# Fitting a minibinder to the strands of holo-[acyl-carrier-protein] synthase

One arginine stands apart at this binding site: it sits on a helix, beside a surface built mostly from strands. It belongs to holo-[acyl-carrier-protein] synthase from Gemmataceae, the target of an 88-residue minibinder.

Target sequence: MIVGIGTQVLECARVRKLIDRHGEAFLRRVYTDREIGRCNADPRTTEAFAAVWAAKDAVFRALGSPWRRGMDWTDVEIGAGNAVAVAGATADRMTAKGASRVMVTTAFCRAFATATGIALADRAG

Starting binder: SLEKLAPVPVLYGIDNGLKIEADHYRLKGPDGTLYILIYPLLGEKVNIVIIAIDKKGKITFINKIVHKDDFKKELKAAIKEAKELLKQ

In silico complex, binder last:
Amino acid sequence: MIVGIGTQVLECARVRKLIDRHGEAFLRRVYTDREIGRCNADPRTTEAFAAVWAAKDAVFRALGSPWRRGMDWTDVEIGAGNAVAVAGATADRMTAKGASRVMVTTAFCRAFATATGIALADRAG
Amino acid sequence: SLEKLAPVPVLYGIDNGLKIEADHYRLKGPDGTLYILIYPLLGEKVNIVIIAIDKKGKITFINKIVHKDDFKKELKAAIKEAKELLKQ
Repeated sequence: MIVGIGTQVLECARVRKLIDRHGEAFLRRVYTDREIGRCNADPRTTEAFAAVWAAKDAVFRALGSPWRRGMDWTDVEIGAGNAVAVAGATADRMTAKGASRVMVTTAFCRAFATATGIALADRAG
Repeated sequence: SLEKLAPVPVLYGIDNGLKIEADHYRLKGPDGTLYILIYPLLGEKVNIVIIAIDKKGKITFINKIVHKDDFKKELKAAIKEAKELLKQ
């Protein structure tokens, strides 16, 4: 049963500007080491970073609230095939919402990356 | 049986950027349920998202960014593809 849904769109150019301006400081605030490695290996590197960040935000929204200052972006890790891992205080929010798992889908073109996340409760209830 | 649901907000940007609304539909059928999100993107494009949930609870996504001129054709094709996924 879907108990939450969230969407996010990011401009790839904005993500490129943040990477160019802030480098590792920006990357370490938003992404895990595994995400950085995977995105850097992607031939559409900027689009990959934008898609992962949009996916993380979509997951926060699917769990009931957008990311806000004081929350950790790395509570949500997007793995290969858009596998979603949730940890820390965000896992507590997931449990409080009655969700047993989260899934996300992404798409991108040159200008944008998009993400839709869903929070799921067990069918048996 | 097609049902229109409450729109889903779509945000452009992390820090409370531009908000638009995704049209949101649920299509129930004998093989499962489709949740369909449709929203515009700048540059004459549309994002089509289909969440296909079969009778066993297996979830599959279709997610496409298409030009608005192709929207009707692409939506029809995406729904057909999603229905085939439900039968697997």

All structures and binding effects here were computed, and none was measured. Each round changed the current lead, the best design so far, and was compared with it. Residues belong to the binder unless marked as the target's.

## 1. Positions 11, 37 and 59

Valine in place of Leu11, phenylalanine in place of Leu37 and arginine in place of Ile59 ranked far worse. No reliable pose emerged. Leu11 had touched target Arg61, Leu37 target Ile5, and Ile59 target Met103, Ile118 and Leu120. That last, greasy patch seems a poor home for a charge, though any change could have been responsible.

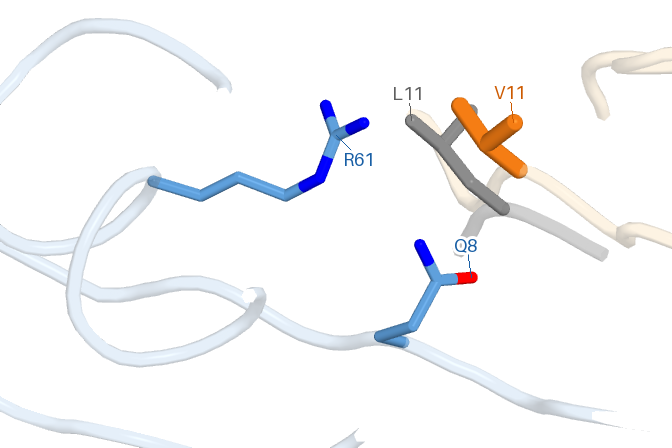
Valine in place of Leu11, overlaid on the earlier pose near target Gln8 and Arg61, with the old side chain gray, the new one orange and target residues blue. Throughout, dashed lines are the polar contacts of just the one model drawn; a bond that most other predictions lack is treated as absent in the text.

## 2. Positions 10 and 63

Isoleucine in place of Val10 and arginine in place of Asn63 were predicted to destabilize the complex greatly. Position 10 still touched target Thr7, while Arg63 kept asparagine's hydrogen bonds to target Thr105 and the Thr106 backbone and added Ala107. Leu11, however, lost target Arg61 and its backbone pairing with target Val9, perhaps a sign of strain from the bulkier residues.

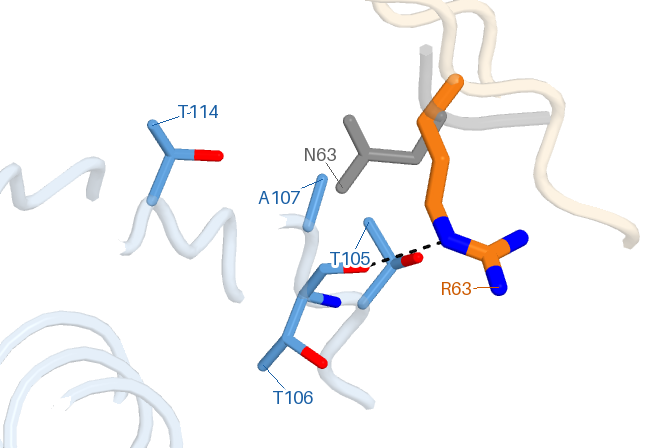
Arginine in place of Asn63, near target Thr105, Thr106 and Ala107.

## 3. Positions 41, 42 and 51

With phenylalanine in place of Leu41, methionine in place of Leu42 and glutamate in place of Ile51, predicted affinity was far lower. The binder could not be placed with confidence. Both leucines had rested on target Phe112, and Ile51 on target Ile118. Burying a carboxylate against that isoleucine would plausibly be costly.

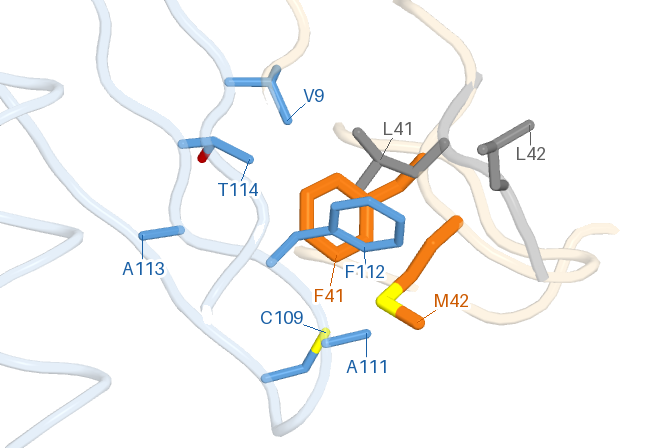
Phenylalanine in place of Leu41 and methionine in place of Leu42, overlaid on the earlier pose near target Val9, Phe112 and Thr114.

## 4. Positions 39 and 49

Lysine in place of Tyr39 and alanine in place of Val49 ranked about level with the starting design, which remained the lead. Lys39 kept contact with target Val9 and hydrogen-bonded to target Thr7 and Thr114, while the short Ala49 only grazed target Thr116. The polar gains may have offset the lost packing.

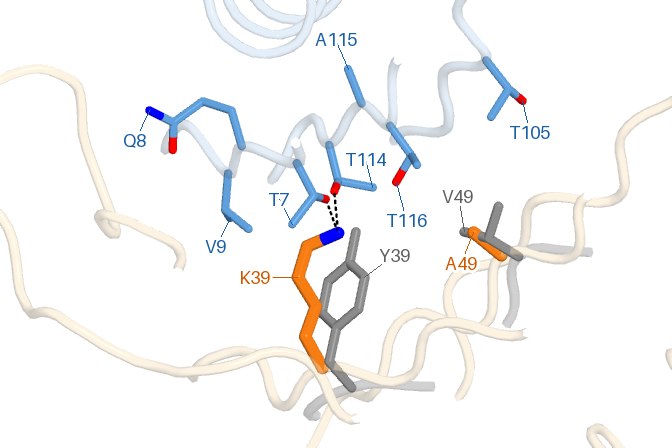
Lysine in place of Tyr39 and alanine in place of Val49, near target Thr7, Val9, Thr114 and Thr116.

## 5. Positions 14 and 39

Glutamine in place of Ile14 and leucine in place of Tyr39 were expected to enhance affinity, and this design became the current lead. In its loop, Ile14 had touched target Leu10, Trp53, Asp57 and Trp73. Glutamine gave up Trp73, reached Gln8 and hydrogen-bonded to Asp57, a natural partner for an amide. Leu39 merely brushed target Thr7 and Val9, where tyrosine had leaned on Val9. Neither change was tested alone, so the credit could not be divided.

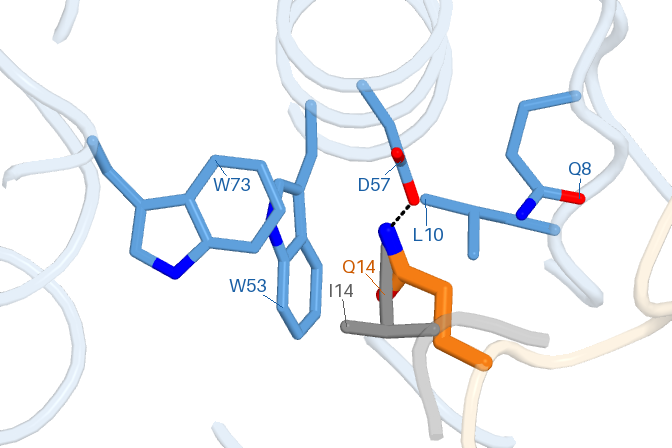
Glutamine in place of Ile14, among target Gln8, Leu10, Trp53, Asp57 and Trp73.

## 6. Positions 12, 37 and 65

Phenylalanine in place of both Tyr12 and Leu37, with valine in place of Ile65, ranked far worse. Without the hydroxyl, position 12 kept target Val9 but lost Glu11. Phe37 still met target Ile5, and the shorter Val65 traded target Ala107 and Phe108 for Cys109. Thinner coverage may have contributed.

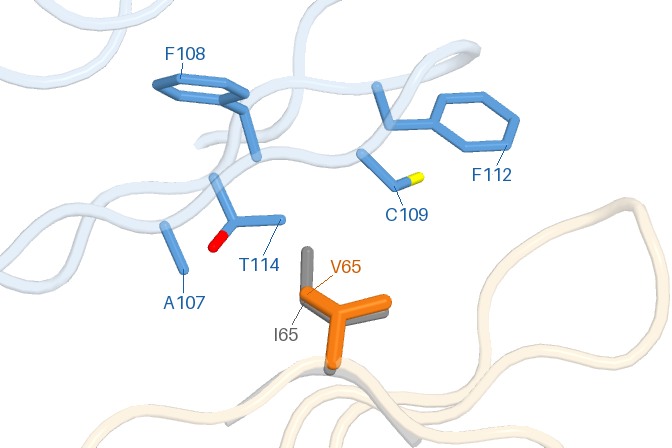
Valine in place of Ile65, near target Ala107, Phe108 and Cys109.

## 7. Positions 37, 47 and 59

Phenylalanine in place of Leu37, arginine in place of Asn47 and methionine in place of Ile59 were expected to reduce affinity sharply. The pose was too uncertain to interpret. Asn47 had hydrogen-bonded to target Thr114, a short reach that arginine might overshoot, and the other changes reshaped hydrophobic strand contacts.

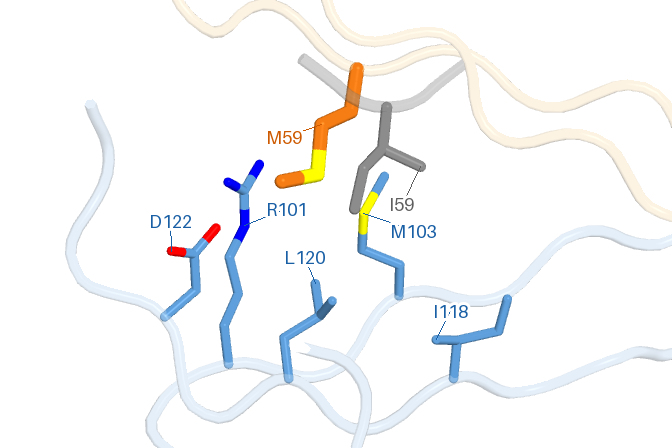
Methionine in place of Ile59, near target Met103, Ile118 and Leu120.

## 8. Positions 14 and 83

Serine in place of Gln14 and glutamine in place of Lys83 left predicted affinity essentially unchanged, and the lead stood. Position 83, on the helix, had no lasting target contact either way. Serine lost glutamine's packing and its hydrogen bond to target Asp57, just skimming target Arg14. Those interactions were apparently dispensable.

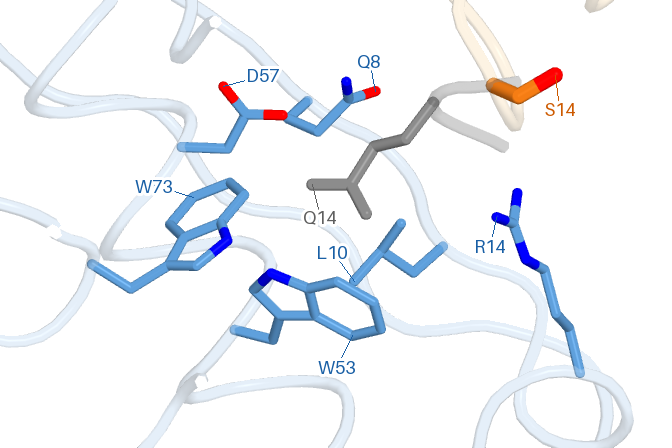
Serine in place of Gln14, near target Arg14, Trp53 and Asp57.

## 9. Positions 8 and 14

Tyrosine in place of Val8, with serine in place of Gln14, was predicted to destabilize the complex. Val8 had lain against target Ile5 and Gly6. Tyrosine kept only Ile5, and Leu37 lost its own contact with that residue. Since serine had just been tolerated, the bulky ring was the likelier cause.

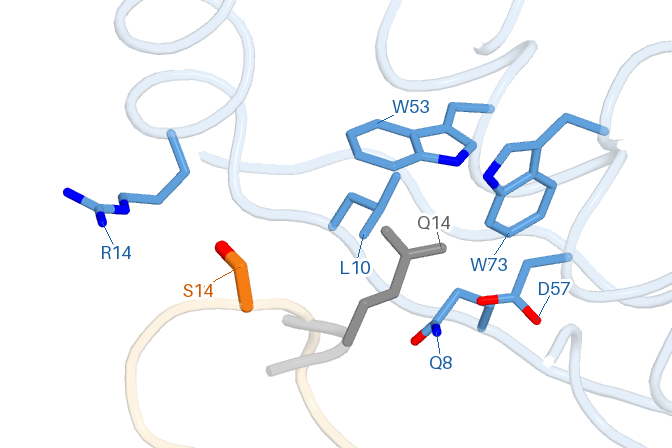
Serine in place of Gln14, with target Gln8, Leu10, Arg14 and Asp57.

## 10. Positions 9, 61 and 65

Glutamate in place of Pro9, tyrosine in place of Phe61 and methionine in place of Ile65 ranked far worse. Glu9 lost proline's faint touch on target Thr7 and Arg61. Tyr61 kept the ring's partners, target Met103, Val104, Thr105 and Ile118, and Met65 extended to target Cys109 and Thr114. These contacts did not explain so large a drop.

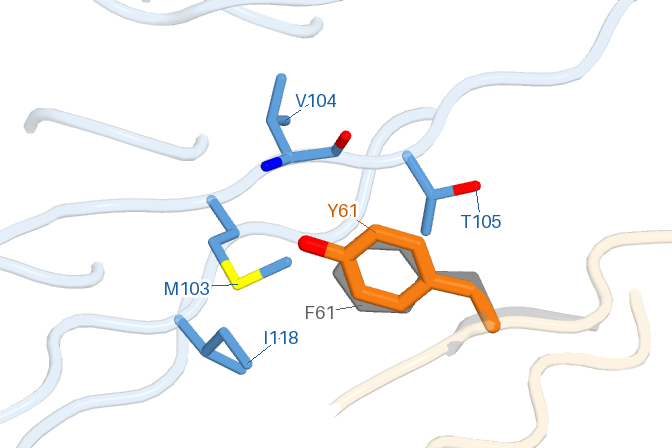
Tyrosine in place of Phe61, against target Met103, Val104, Thr105 and Ile118.

## 11. Positions 5 and 58

With tyrosine in place of Leu5 and glutamate in place of Lys58, predicted affinity was about the same, so neither was kept. Both positions stayed off the interface. Elsewhere, Pro7 and Val8 picked up target Ile2, while Leu37 let go of target Ile5.

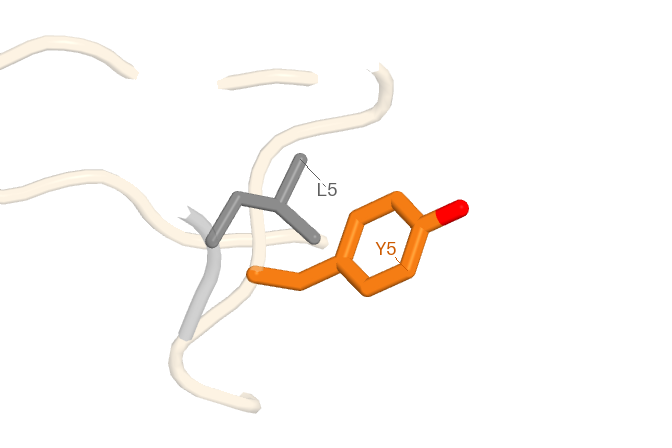
Tyrosine in place of Leu5, with no target residue close enough to draw.

## 12. Positions 51 and 61

Methionine in place of Ile51 and tryptophan in place of Phe61 were expected to reduce affinity. Met51 added target Ile2 to its Ile118 contact, and Trp61 kept phenylalanine's partners. Their neighbors fared less well: Leu37, Ile53 and Ile59 lost target Ile5, Ile2 and Ile118, respectively. The larger side chains may have propped the surfaces apart.

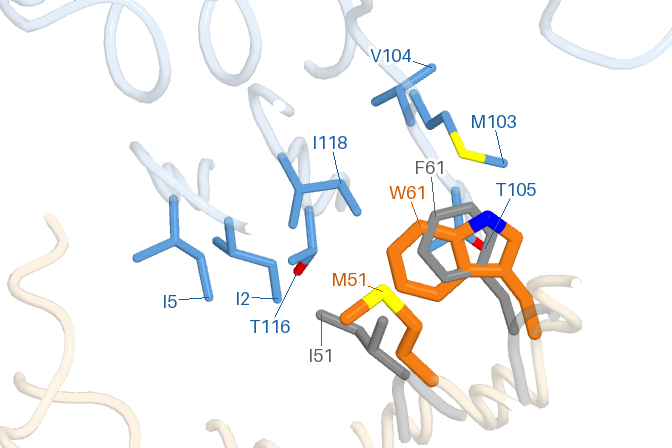
Tryptophan in place of Phe61 and methionine in place of Ile51, near target Ile2, Met103 and Ile118.

## 13. Positions 11, 14 and 41

Aspartate in place of Leu11, serine in place of Gln14 and arginine in place of Leu41 were predicted to stabilize the complex, and all three entered the current lead. Asp11 kept the backbone hydrogen bond to target Gln8. Ser14 and Arg41 made no persistent contact, but Leu42 gained target Val9, which Leu41 had touched along with Thr114.

Serine had been neutral earlier, pointing toward the charged residues. Polar groups may suit these loop positions, and aspartate might complement nearby target Arg61, although no salt bridge appeared.

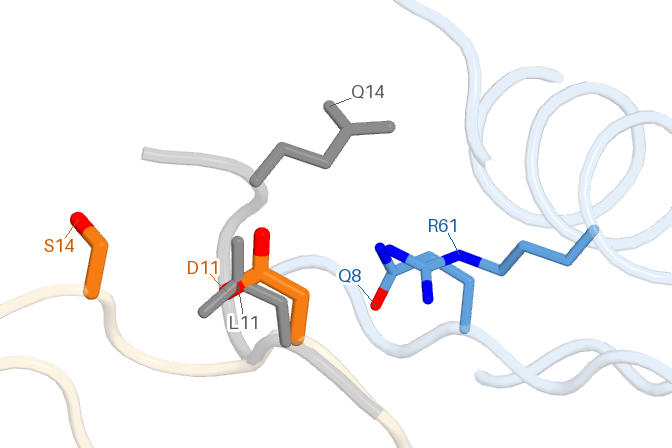
Serine in place of Gln14 and aspartate in place of Leu11, with the old binder overlaid on the new pose near target Gln8 and Arg61.

## 14. Positions 42, 60 and 86

Isoleucine in place of Leu42, asparagine in place of Thr60 and valine in place of Leu86 ranked on a par with the lead and were not adopted. Ile42 covered target Val9 and Phe112 as leucine had, suggesting that either hydrophobic shape would serve. The other positions stayed clear of the target.

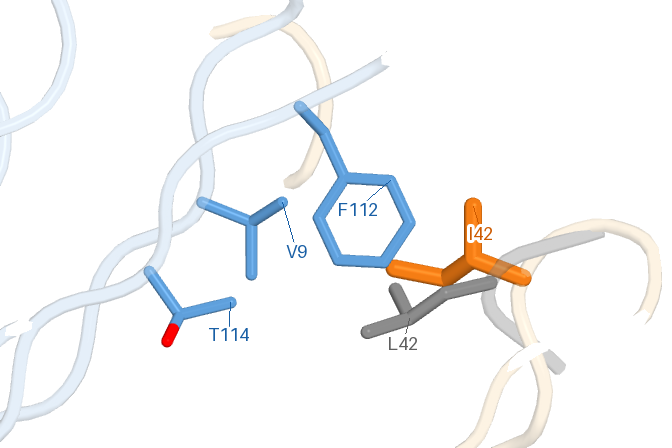
Isoleucine in place of Leu42, near target Val9, Phe112 and Thr114.

## 15. Positions 1, 16 and 54

Asparagine in place of Ser1, lysine in place of Asn16 and serine in place of Asp54 were predicted to leave stability much as it was, and the lead stayed. None of these polar residues engaged the target steadily, before or after.

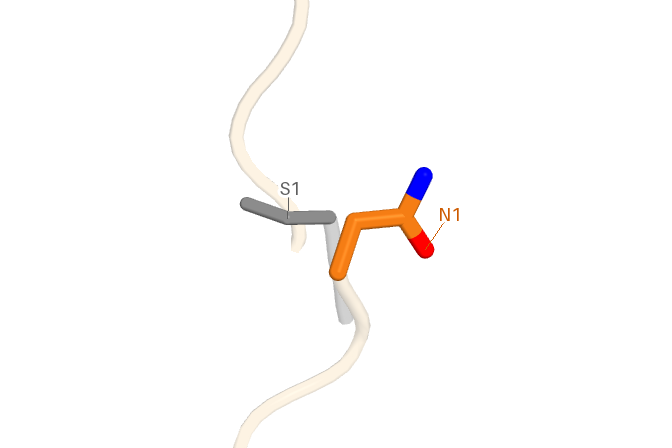
Asparagine in place of Ser1, with no target residue within drawing range.

## 16. Positions 5 and 79

Tyrosine in place of Leu5 and leucine in place of Ile79 ranked worse. Neither held a target contact, yet the pose moved. Val10 slid from target Thr7 and Gln8 to Ile5, and the Asp11 backbone paired with target Ile5 and Thr7. Tyr5 had been tolerated in an earlier lead, so the helix change may have acted indirectly through the binder's fold.

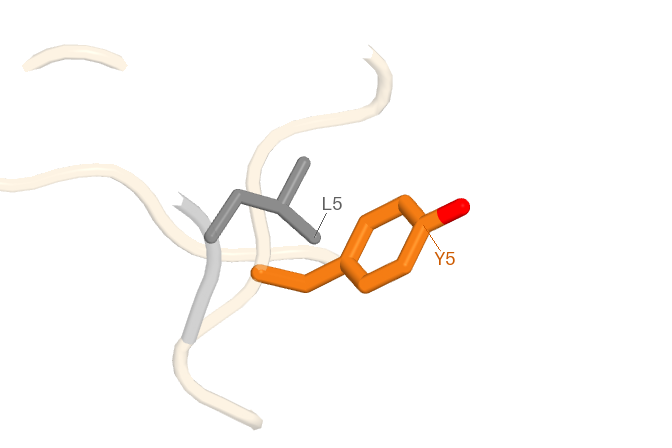
Tyrosine in place of Leu5, with no target residue near enough to show.

## 17. Positions 53 and 60

Leucine in place of Ile53 and asparagine in place of Thr60 were expected to have little effect on affinity and were not carried forward. Leu53 lost the contact with target Ile2, which therefore seemed minor. Position 60 again stayed out of the interface.

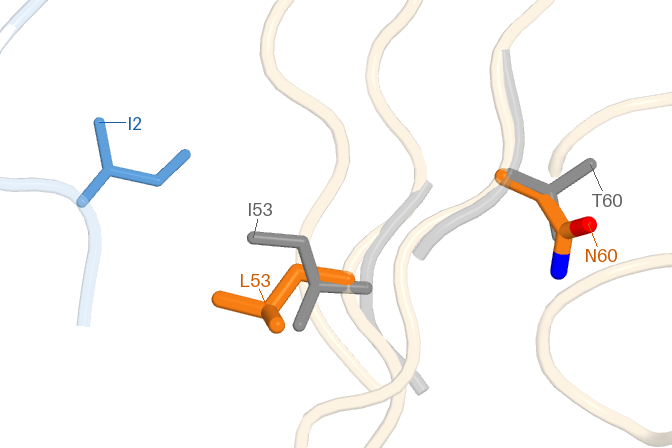
Leucine in place of Ile53 and asparagine in place of Thr60, with target Ile2.

## 18. Positions 37, 51 and 63

Phenylalanine in place of Leu37, valine in place of Ile51 and leucine in place of Asn63 gave far lower predicted affinity. No trustworthy pose was found. Valine has less reach toward target Ile118, and leucine's side chain cannot reproduce asparagine's hydrogen bonds to target Thr105 and Thr106. Phe37, formerly the leucine on target Ile5, once more accompanied a large drop.

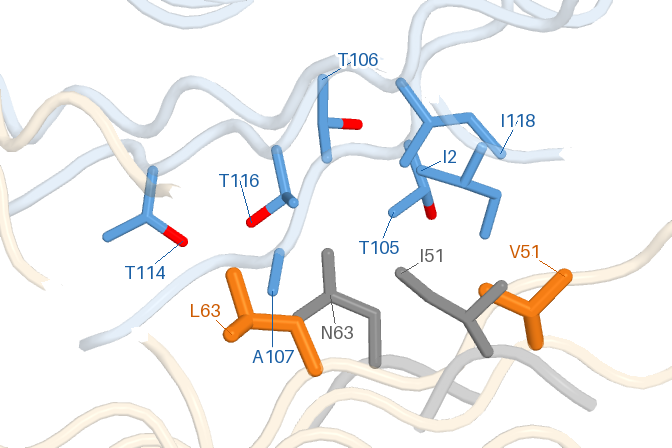
Leucine in place of Asn63 and valine in place of Ile51, near target Thr105, Thr106 and Ile118.

## 19. Positions 35, 49 and 65

Methionine in place of Tyr35, leucine in place of Val49 and tryptophan in place of Ile65 were predicted to destabilize the complex. Met35 kept target Ile2, and Leu49 added target Thr105 to Thr116. Trp65 spread onto target Val9, Cys109 and Thr114 and hydrogen-bonded to the Ala107 backbone. Meanwhile Leu42 lost target Val9, Val8 lost target Gly6 and His24 lost target Ile5, so the added bulk may have displaced useful packing.

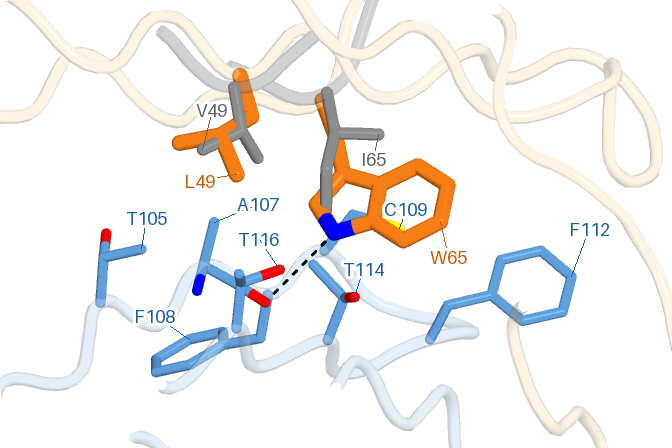
Tryptophan in place of Ile65 and leucine in place of Val49, near target Ala107, Phe108, Phe112 and Thr116.

## What this target wants from a binder

The best design came from round 13. It ranked better than the start, had a confidently modelled interface, and differed by Asp11, Ser14, Leu39 and Arg41.

Final binder: SLEKLAPVPVDYGSDNGLKIEADHYRLKGPDGTLYILILPRLGEKVNIVIIAIDKKGKITFINKIVHKDDFKKELKAAIKEAKELLKQ

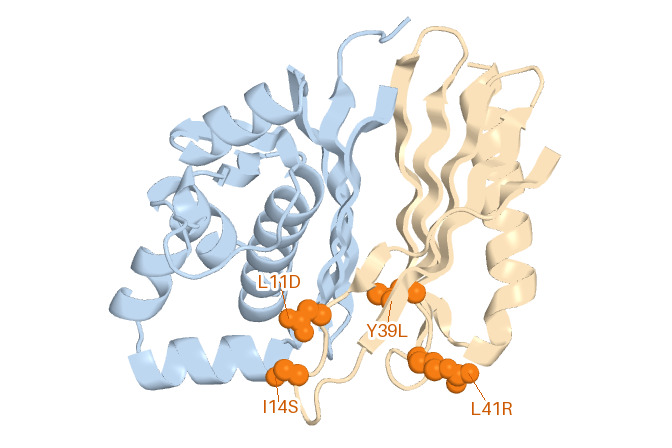
The final complex, with the target pale blue, the binder pale orange and side chains that differ from the start as orange spheres.

The predictions favor a close-fitting, mostly hydrophobic sheet. Ile51, Ile59 and Phe61 covered the target patch around Met103 and Ile118. Val8 and Leu37 met target Ile5, Val10 lay along target Thr7 to Val9, Leu39 and Leu42 touched target Val9, and Ile65 covered target Ala107, Phe108 and Phe112. Short amides at 47 and 63 supplied hydrogen bonds to the target's threonines. The loops accepted polar residues at 11, 14 and 41, with a backbone hydrogen bond anchoring position 11 to target Gln8.

The predictions disfavor charges at 51 and 59, replacing either asparagine, and larger rings at 8, 37, 61 or 65. Phe37 appeared only in designs that ranked far worse. All of these came with other changes, so each remains a suspect without being a proven cause. Across the rounds, preserving the fit of neighboring residues seemed to matter more than adding contacts.